# Substitutions in an antibody Fv against eIF3m

The starting design is a 226-residue antibody Fv that finds no well-defined position on its target, eukaryotic translation initiation factor 3 subunit M (eIF3m) from Schizosaccharomyces pombe. Nothing here is assayed: structures and effects on binding are all model predictions.

Target sequence, possibly a single domain: DDEQSFAFLLEAVKMDNSTADEAVRELVQRAVNSPKYFFFDDIVTLPPVQQLEQSTLQLLGILSGGMTDDYVSWVAENHAHCQHQKFDEDAIARKMKLLTIASLATQAPNNTLSYGDVAKSLKIDENEVELWIIDVIRAGLVEGRMSQLTKTLSIHRSSY

Starting Fv: VH: EVTLKESGPALVKPTQTLTLTCTFSGFSLSTRGVGVGWIRQPPGKALEWLANIYWNDDKYYNPSLKNRLTISKDTSKNQVVLTMTNMDPVDTATYYCARIYYGSYFDYWGQGTMVTVSS VL: DIQMTQSPSSLSASVGDRVTITCLASQSISSYLAWYQQKPGKAPKLLIYAASSLQSGVPSRFSGSGSGTDYTLTISSLQPEDFATYYCQQHYSTPRTFGGGTKVEIK

Predicted starting complex, target first:
């Protein structure tokens, strides 16, 4: 079970600051590539993770607090690094779009996020926005109610 | 209309520090995804990338020159500055600044400024 | 560093000719390749990015193709304004590196 083995790996690295370099790298690779893992503060702060390459630490910083455009700029300079580390650029791009929506939701005035703002931030067509909002809700990052009439997401809760 | 223009000394003595300024218009480094890079070309030779700086102040340097280069920006003045220490006659080249937008390739270039390094 | 080898280093052609220029990378660059045109005394001008994407304002007679290590710039019908030097540039890894150039001259 991939979820159980990832959880065991994360717990092992948390419990032992001298964890082998291969295990730490596997943890990071699985976390960044996983469509289900979103909370990178838990990883970036681990002492053995802090010993990794600057490019990897930059990516983890973007995943823990950045937006889609931060990733797009970073990956343009780091295609070879991603290849070497086996980071899936497309999986990470998708994750960054979900995290960007979650960040926008947390900051949304009056708990209302317009589809226009989402489309602008993600650089997508407005008619794609509802599919992305469905995905961010399925990921558990946002709870809310969509309105096609007003083209808004009314936010009930944001975990991010 | 996007324009970029390089400015700095035409002549530098060996060991001196070169400071080049790129002044641009038609875009801003406050725009997400935007960057400016520096590229040089010795007379009759190929282009060589030097450094990139992005809107969020991320910086990337050619590793072969990393200890000699510093890049910075002043977003309010629409300027990017490149400093290159310990100049040598082999550094004689035309120096270009160029815009980056969402990729590490250069969609708009300045006219270039020729820098000669000699006694 | 990824070396970019262009061929030929120069060629002579007539207006209307189909011109093909190749660029070989020392390792796979996954189609992260740009092409530039440079006329004497002028700055380079971007033609193609991402191996095959035509930059806005560039005539459709220019096209790019290739993958992995092997890339090609094609000018389908050479025009008088196309006599210039052409450079490839990989945008896959640091440092960004350019080919040595291909000079296209009047026959």
């Amino acid at each position: 079970d991939d979820e159980q083995s990832f959880a065991f790996l994360l717990e092992a690295v948390k419990m032992d600051n001298s964890t082998a370099d291969e295990a730490v790298r596997e943890l990071v690779q699985r976390a960044v590539n996983s469509p289900k893992y979103f909370f990178f503060d838990d990883i970036v702060t681990l002492p053995p993770v802090q010993q990794l390459e600057q490019s990897t630490l930059q990516l983890l910083g973007i995943l823990s607090g950045g937006m889609t455009d931060d990733y797009v700029s970073w990956v343009a300079e780091n295609h070879a690094h991603c290849q070497h580390q086996k980071f899936d650029e497309d999986a990470i791009a998708r994750k960054m779009k979900l995290l960007t929506i979650a960040s926008l939701a947390t900051q949304a005035p009056n708990n209302t996020l317009s589809y226009g703002d989402v489309a602008k931030s993600l650089k997508i067509d407005e008619n794609e926005v509802e599919l992305w909002i469905i995905d961010v809700i399925r990921a558990g990052l946002v709870e809310g109610r969509m309105s096609q009439l007003t083209k808004t997401l009314s936010i009930h809760r944001s975990s991010y | 209309e996007v324009t970029l223009k390089e400015s700095g000394p035409a002549l530098v003595k060996p060991t001196q520090t070169l400071t080049l300024t790129c002044t641009f218009s038609g875009f801003s480094l406050s725009t997400r995804g935007v960057g400016v890079g520096w590229i040089r070309q010795p007379p009759g030779k190929a282009l060589e990338w030097l450094a990139n700086i992005y809107w969020n102040d991320d910086k990337y340097y050619n590793p072969s020159l990393k200890n000699r280069l510093t890049i910075s920006k002043d977003t309010s003045k629409n300027q990017v500055v490149l400093t290159m220490t310990n100049m040598d006659p082999v550094d004689t080249a035309t120096y270009y600044c160029a815009r980056i937008y969402y990729g590490s390739y250069f969609d708009y270039w300045g006219q270039g400024t020729m820098v000669t390094v000699s006694s | 560093d990824i070396q970019m080898t262009q061929s030929p280093s120069s060629l002579s052609a007539s207006v209307g000719d189909r011109v093909t220029i190749t660029c070989l990378a020392s390792q796979s660059i996954s189609s992260y390749l740009a092409w530039y045109q440079q006329k004497p005394g002028k700055a380079p001008k971007l033609l193609i990015y991402a191996a095959s994407s035509l930059q806005s304002g560039v005539p459709s007679r220019f096209s790019g193709s290739g993958s992995g290590t092997d890339y090609t710039l094609t000018i389908s019908s050479l025009q008088p304004e196309d006599f210039a030097t052409y450079y490839c540039q990989q945008h896959y890894s640091t440092p960004r590196t350019f080919g040595g150039g291909t000079k296209v001259e009047i026959k």

Numbering runs sequentially along each chain, without an antibody scheme, and binder residues are marked heavy or light. Each mutant is built on the best design so far, the incumbent, and compared with it.

## Light H91S and light T94H

Against the target, this form is predicted to perform as poorly as the incumbent. Both substitutions lie in CDR-L3, one removing an imidazole ring and the other adding one. Neither design settles into a reliable pose, so there are no contacts to compare. The starting design stays.

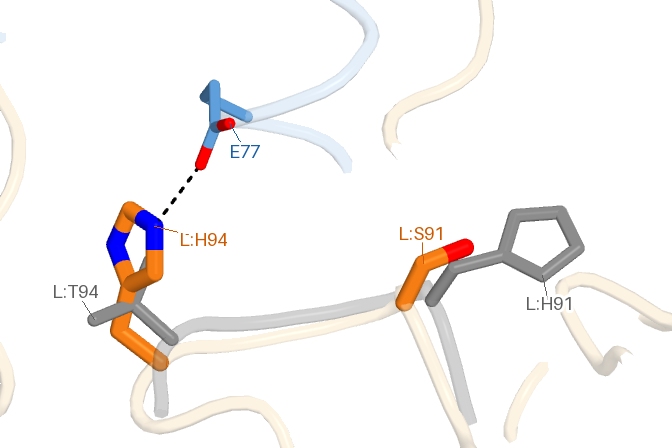
Light H91S and T94H with target E77, showing old side chains in gray, new ones in orange and the target in blue. In every panel, a dashed line is a polar contact in that particular model; the discussion ignores those that don't recur across predictions.

## Heavy Y101P

The computed binding call for heavy Y101P is a large gain. The Fv now takes a defined pose, although the new CDR-H3 proline makes no persistent contact with the target. Proline removes a bulky phenol and restricts the backbone, so the benefit may come through loop shape. This mutant becomes the incumbent.

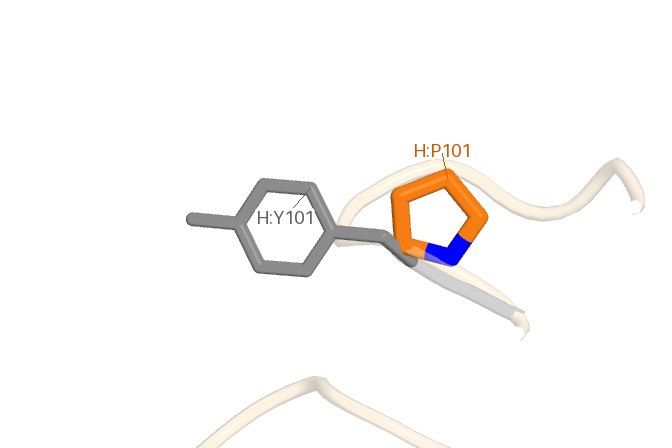
Heavy Y101P, with no target residue near enough to draw.

## Heavy D58N, heavy P101Y and light H91S

Set against the incumbent, this mutant is predicted to bind far more weakly. Beforehand, heavy D58 in CDR-H2 and heavy P101 have no lasting target contacts, while light H91 grazes target A76 and H79. Afterward, the pose is uncertain again. The restored tyrosine is a natural suspect, but the other two substitutions may contribute. Heavy P101 stays.

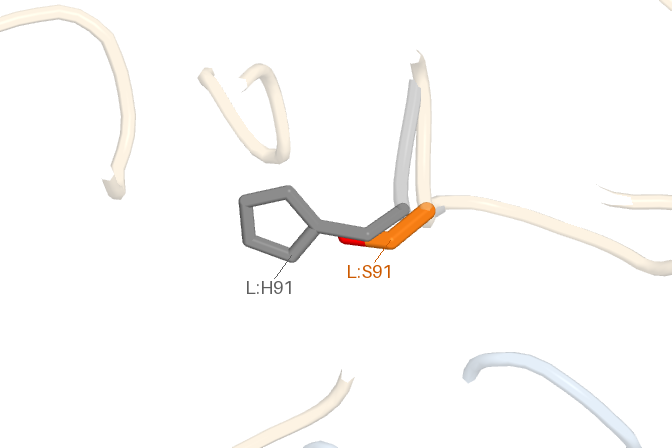
Light H91S, with the old binder laid onto the new pose and no target residue in drawing range.

## Heavy P101G and light H91S

Together, these substitutions enhance predicted affinity for the target. Heavy G101, like the proline, has no steady partner, and light S91 brushes target A76 and H79 just as the histidine does. The contacts do not explain the gain, though proline's rigidity is apparently unnecessary. Both substitutions are carried forward.

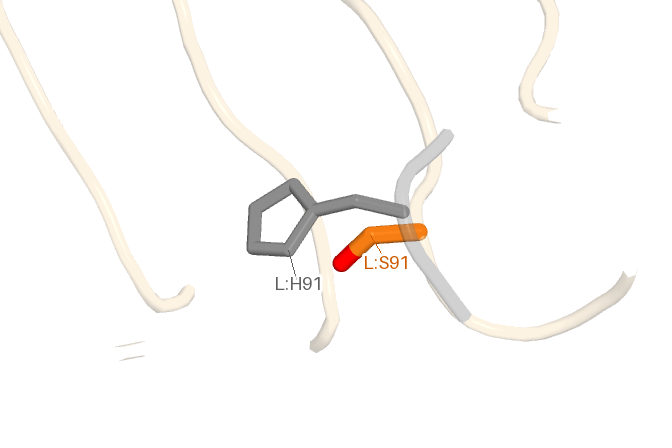
Light H91S, with no target residue close enough to show.

## Heavy G101Y and light S53R

This mutant is modelled as a far worse binder than the incumbent. Neither heavy G101 nor light S53, in CDR-L2, holds the target beforehand, yet enlarging both leaves the Fv without a reliable pose. Tyrosine at heavy 101 again accompanies that loss, here confounded with an added positive charge. The incumbent stands.

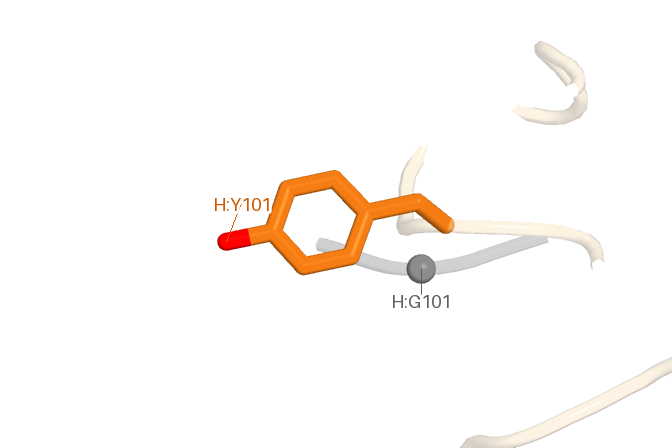
Heavy G101Y, with no target residue in drawing range.

## Heavy N52H and heavy G101Y

Against the target, this form is predicted to perform far worse than the incumbent. Heavy N52 in CDR-H2 hydrogen-bonds to target E77, a good use of a small amide beside a carboxylate. The mutant has no dependable placement. Histidine may fit that spot poorly, but the tyrosine could equally account for the loss. Neither substitution is kept.

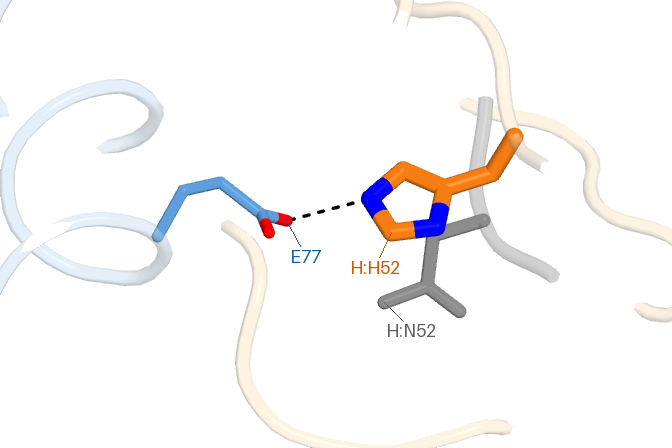
Heavy N52H with target E77.

## Heavy T31D and heavy G101Y

The computed binding call for this pair is a gain. Heavy 31, in CDR-H1, makes no sustained contact as either residue, and heavy Y101 only skims target K123. New contacts appear elsewhere: heavy R32 forms a backbone hydrogen bond with target K123, and heavy W55 rests against target D69.

Tyrosine at heavy 101 is therefore acceptable in some settings. The aspartate may help position neighboring heavy R32, or favor the region near the target's lysine through its charge, though its effect is not isolated. The new incumbent differs from the start by heavy T31D and light H91S.

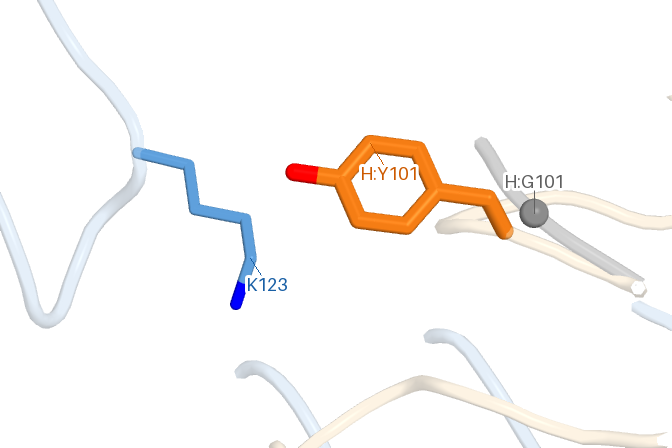
Heavy G101Y with target K123.

## Heavy D31T and heavy R99H

Compared with the incumbent, this mutant is expected to bind far more weakly. Neither original residue engages the target steadily, yet the defined pose disappears. Heavy R99 sits at the base of CDR-H3, where arginine often supports the loop, so replacing it may compound any cost of losing the aspartate. The incumbent is unchanged.

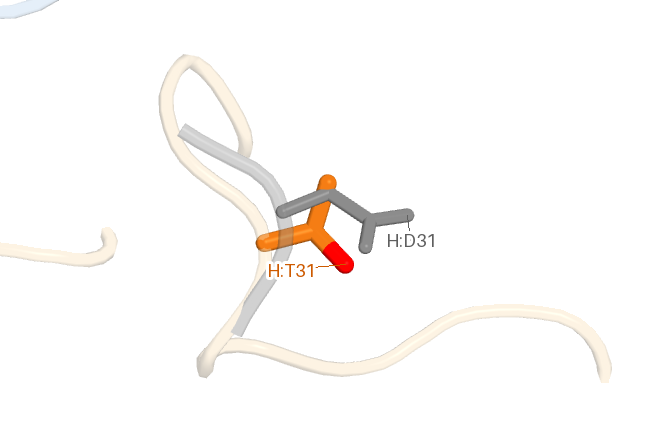
Heavy D31T, with no target residue near enough to draw.

## Heavy D31T and light S30R

These substitutions reduce predicted affinity for the target. In CDR-L1, light S30 just reaches target Q83, whereas the longer light R30 lies against it and hydrogen-bonds to it. Heavy 31 still has no partner, but heavy R32 loses its backbone hydrogen bond with target K123. A cost in CDR-H1 may outweigh the richer light-chain contact. The mutant is dropped.

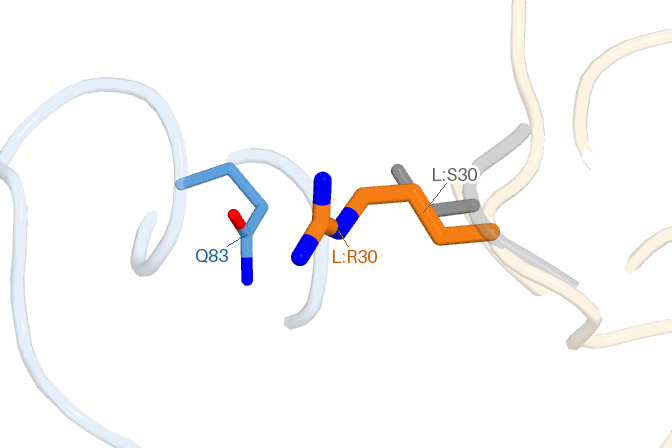
Light S30R with target Q83.

## Heavy D31T and heavy D58K

This mutant is modelled as a far worse binder than the incumbent. Neither aspartate has a lasting target contact, but with one neutralized and the other reversed in charge, the Fv no longer docks reliably. The shift toward positive charge is a possible cause that the contacts cannot confirm. Both aspartates stay.

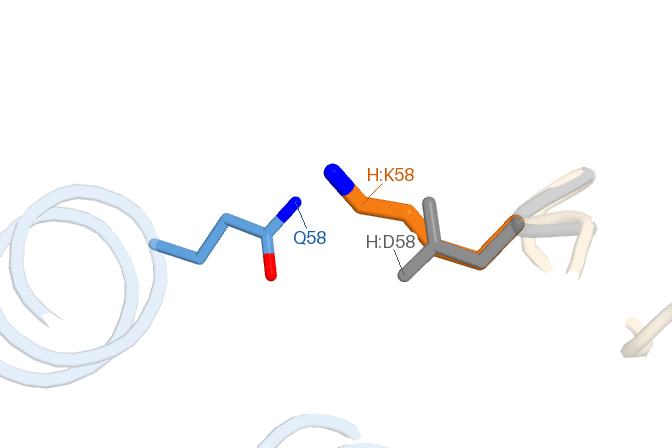
Heavy D58K with target Q58.

## Heavy D31T and light S31R

Against the target, this form is predicted to perform worse than the incumbent. A defined pose survives, and neither heavy 31 nor light 31, in CDR-L1, touches the target consistently before or after. The contacts offer no explanation, although the recurrence of heavy D31T among the losses suggests that the aspartate helps indirectly. The incumbent holds.

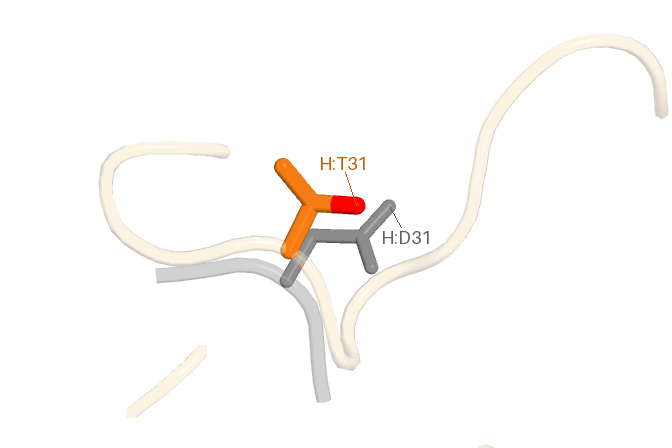
Heavy D31T, with no target residue close enough to show.

## Heavy D31T and heavy R32S

The computed binding call for this pair is essentially no change. Heavy R32 lies against target M67 and D69, forms salt bridges with target D69 and D70, and makes the backbone hydrogen bond with target K123. Heavy S32 reaches only target D69, through packing and a hydrogen bond. Heavy 31 remains unengaged, and light R96 loses its hydrogen bond to the backbone of target A76.

The thinner contacts do not explain the tie. Perhaps a short hydroxyl serves target D69 with less cost in ordering and desolvation than arginine, or depends less on an acidic neighbor. The incumbent is retained.

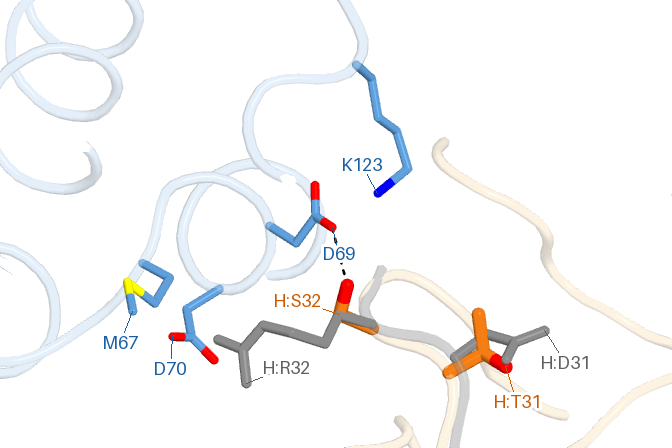
Heavy R32S and D31T with target M67, D69, D70 and K123.

## Heavy G35A, heavy Y101D and light S30Y

Set against the incumbent, this mutant is predicted to bind far more tightly. Light Y30 packs against target Q83, offering a broad ring where serine hardly reaches. Heavy D101 gives up the tyrosine's glancing contact with target K123, and heavy 35 in CDR-H1 has no steady partner before or after. Elsewhere, heavy Y102 gains packing against target D69, while light R96 loses its bond to the backbone of target A76.

The alanine may steady CDR-H1, and the aspartate may let CDR-H3 seat heavy Y102 better, but the credit cannot be divided. All three substitutions enter the incumbent.

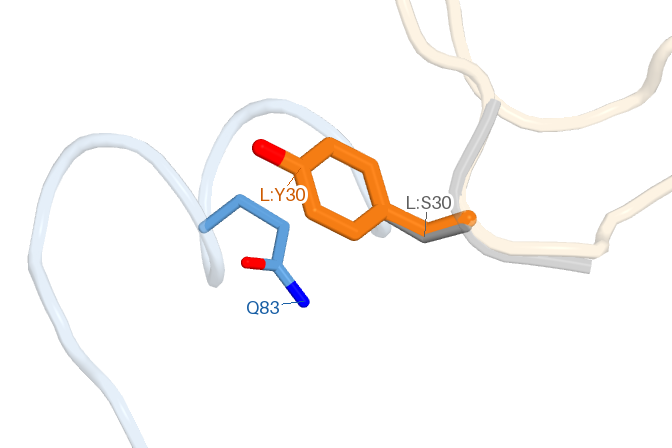
Light S30Y with target Q83.

## Heavy Y102R

The heavy Y102R substitution is roughly neutral for predicted affinity. The CDR-H3 tyrosine hydrogen-bonds to target D69 and lies against target D69, V72 and K123. Arginine keeps the packing with V72 and K123, loses the D69 contacts and brings a positive charge close to that lysine. Its long aliphatic stem may preserve the packing that matters most. The incumbent keeps heavy Y102.

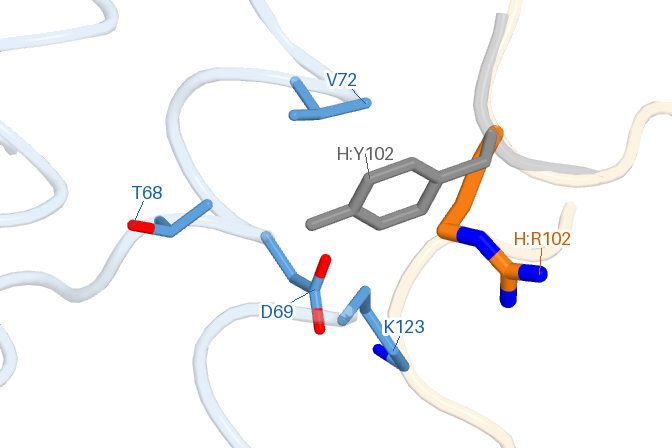
Heavy Y102R with target T68, D69, V72 and K123.

## The resulting design

The best design overall carries heavy T31D, G35A and Y101D with light S30Y and H91S. It is predicted to bind far better than the start, with a confidently modelled interface.

Final Fv: VH: EVTLKESGPALVKPTQTLTLTCTFSGFSLSDRGVAVGWIRQPPGKALEWLANIYWNDDKYYNPSLKNRLTISKDTSKNQVVLTMTNMDPVDTATYYCARIDYGSYFDYWGQGTMVTVSS VL: DIQMTQSPSSLSASVGDRVTITCLASQSIYSYLAWYQQKPGKAPKLLIYAASSLQSGVPSRFSGSGSGTDYTLTISSLQPEDFATYYCQQSYSTPRTFGGGTKVEIK

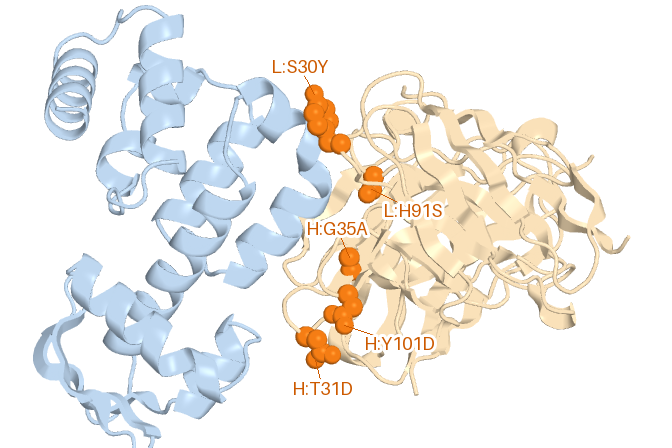
The whole final complex, with the target pale blue, the binder pale orange and side chains that differ from the start as orange spheres.

## What this target wants from a binder

The predictions favor aromatic rings and hydrogen-bond donors across a largely helical, acidic site. Heavy R32 forms salt bridges with target D69 and D70, and heavy W55 packs against both while hydrogen-bonding to target S73. Heavy Y102 covers target D69, V72 and K123. Target E77 takes hydrogen bonds from heavy N52 and Y54, packing from heavy Y54 and Y60, and a salt bridge from light R96.

Further along, heavy S104 hydrogen-bonds to target H79, and light Y30, Y32 and Y92 together cover target H79, A80 and Q83, with light Y32 also bonding to target E89. Many of these binder positions are never varied, so their roles rest on the modelled structure. There is some latitude: arginine at heavy 102 ties, as does serine at heavy 32 alongside heavy D31T.

Positions without steady contacts also matter. The predictions favor aspartate at heavy 31, at least beside heavy R32, and a compact residue at heavy 101, where tyrosine works only in some backgrounds. Heavy A35, light Y30 and light S91 are supported only in combination. The predictions lean against histidine at heavy 52 or 99 and added positive charge at heavy 58 or light 30, 31 or 53, although each is tested only alongside another suspect substitution.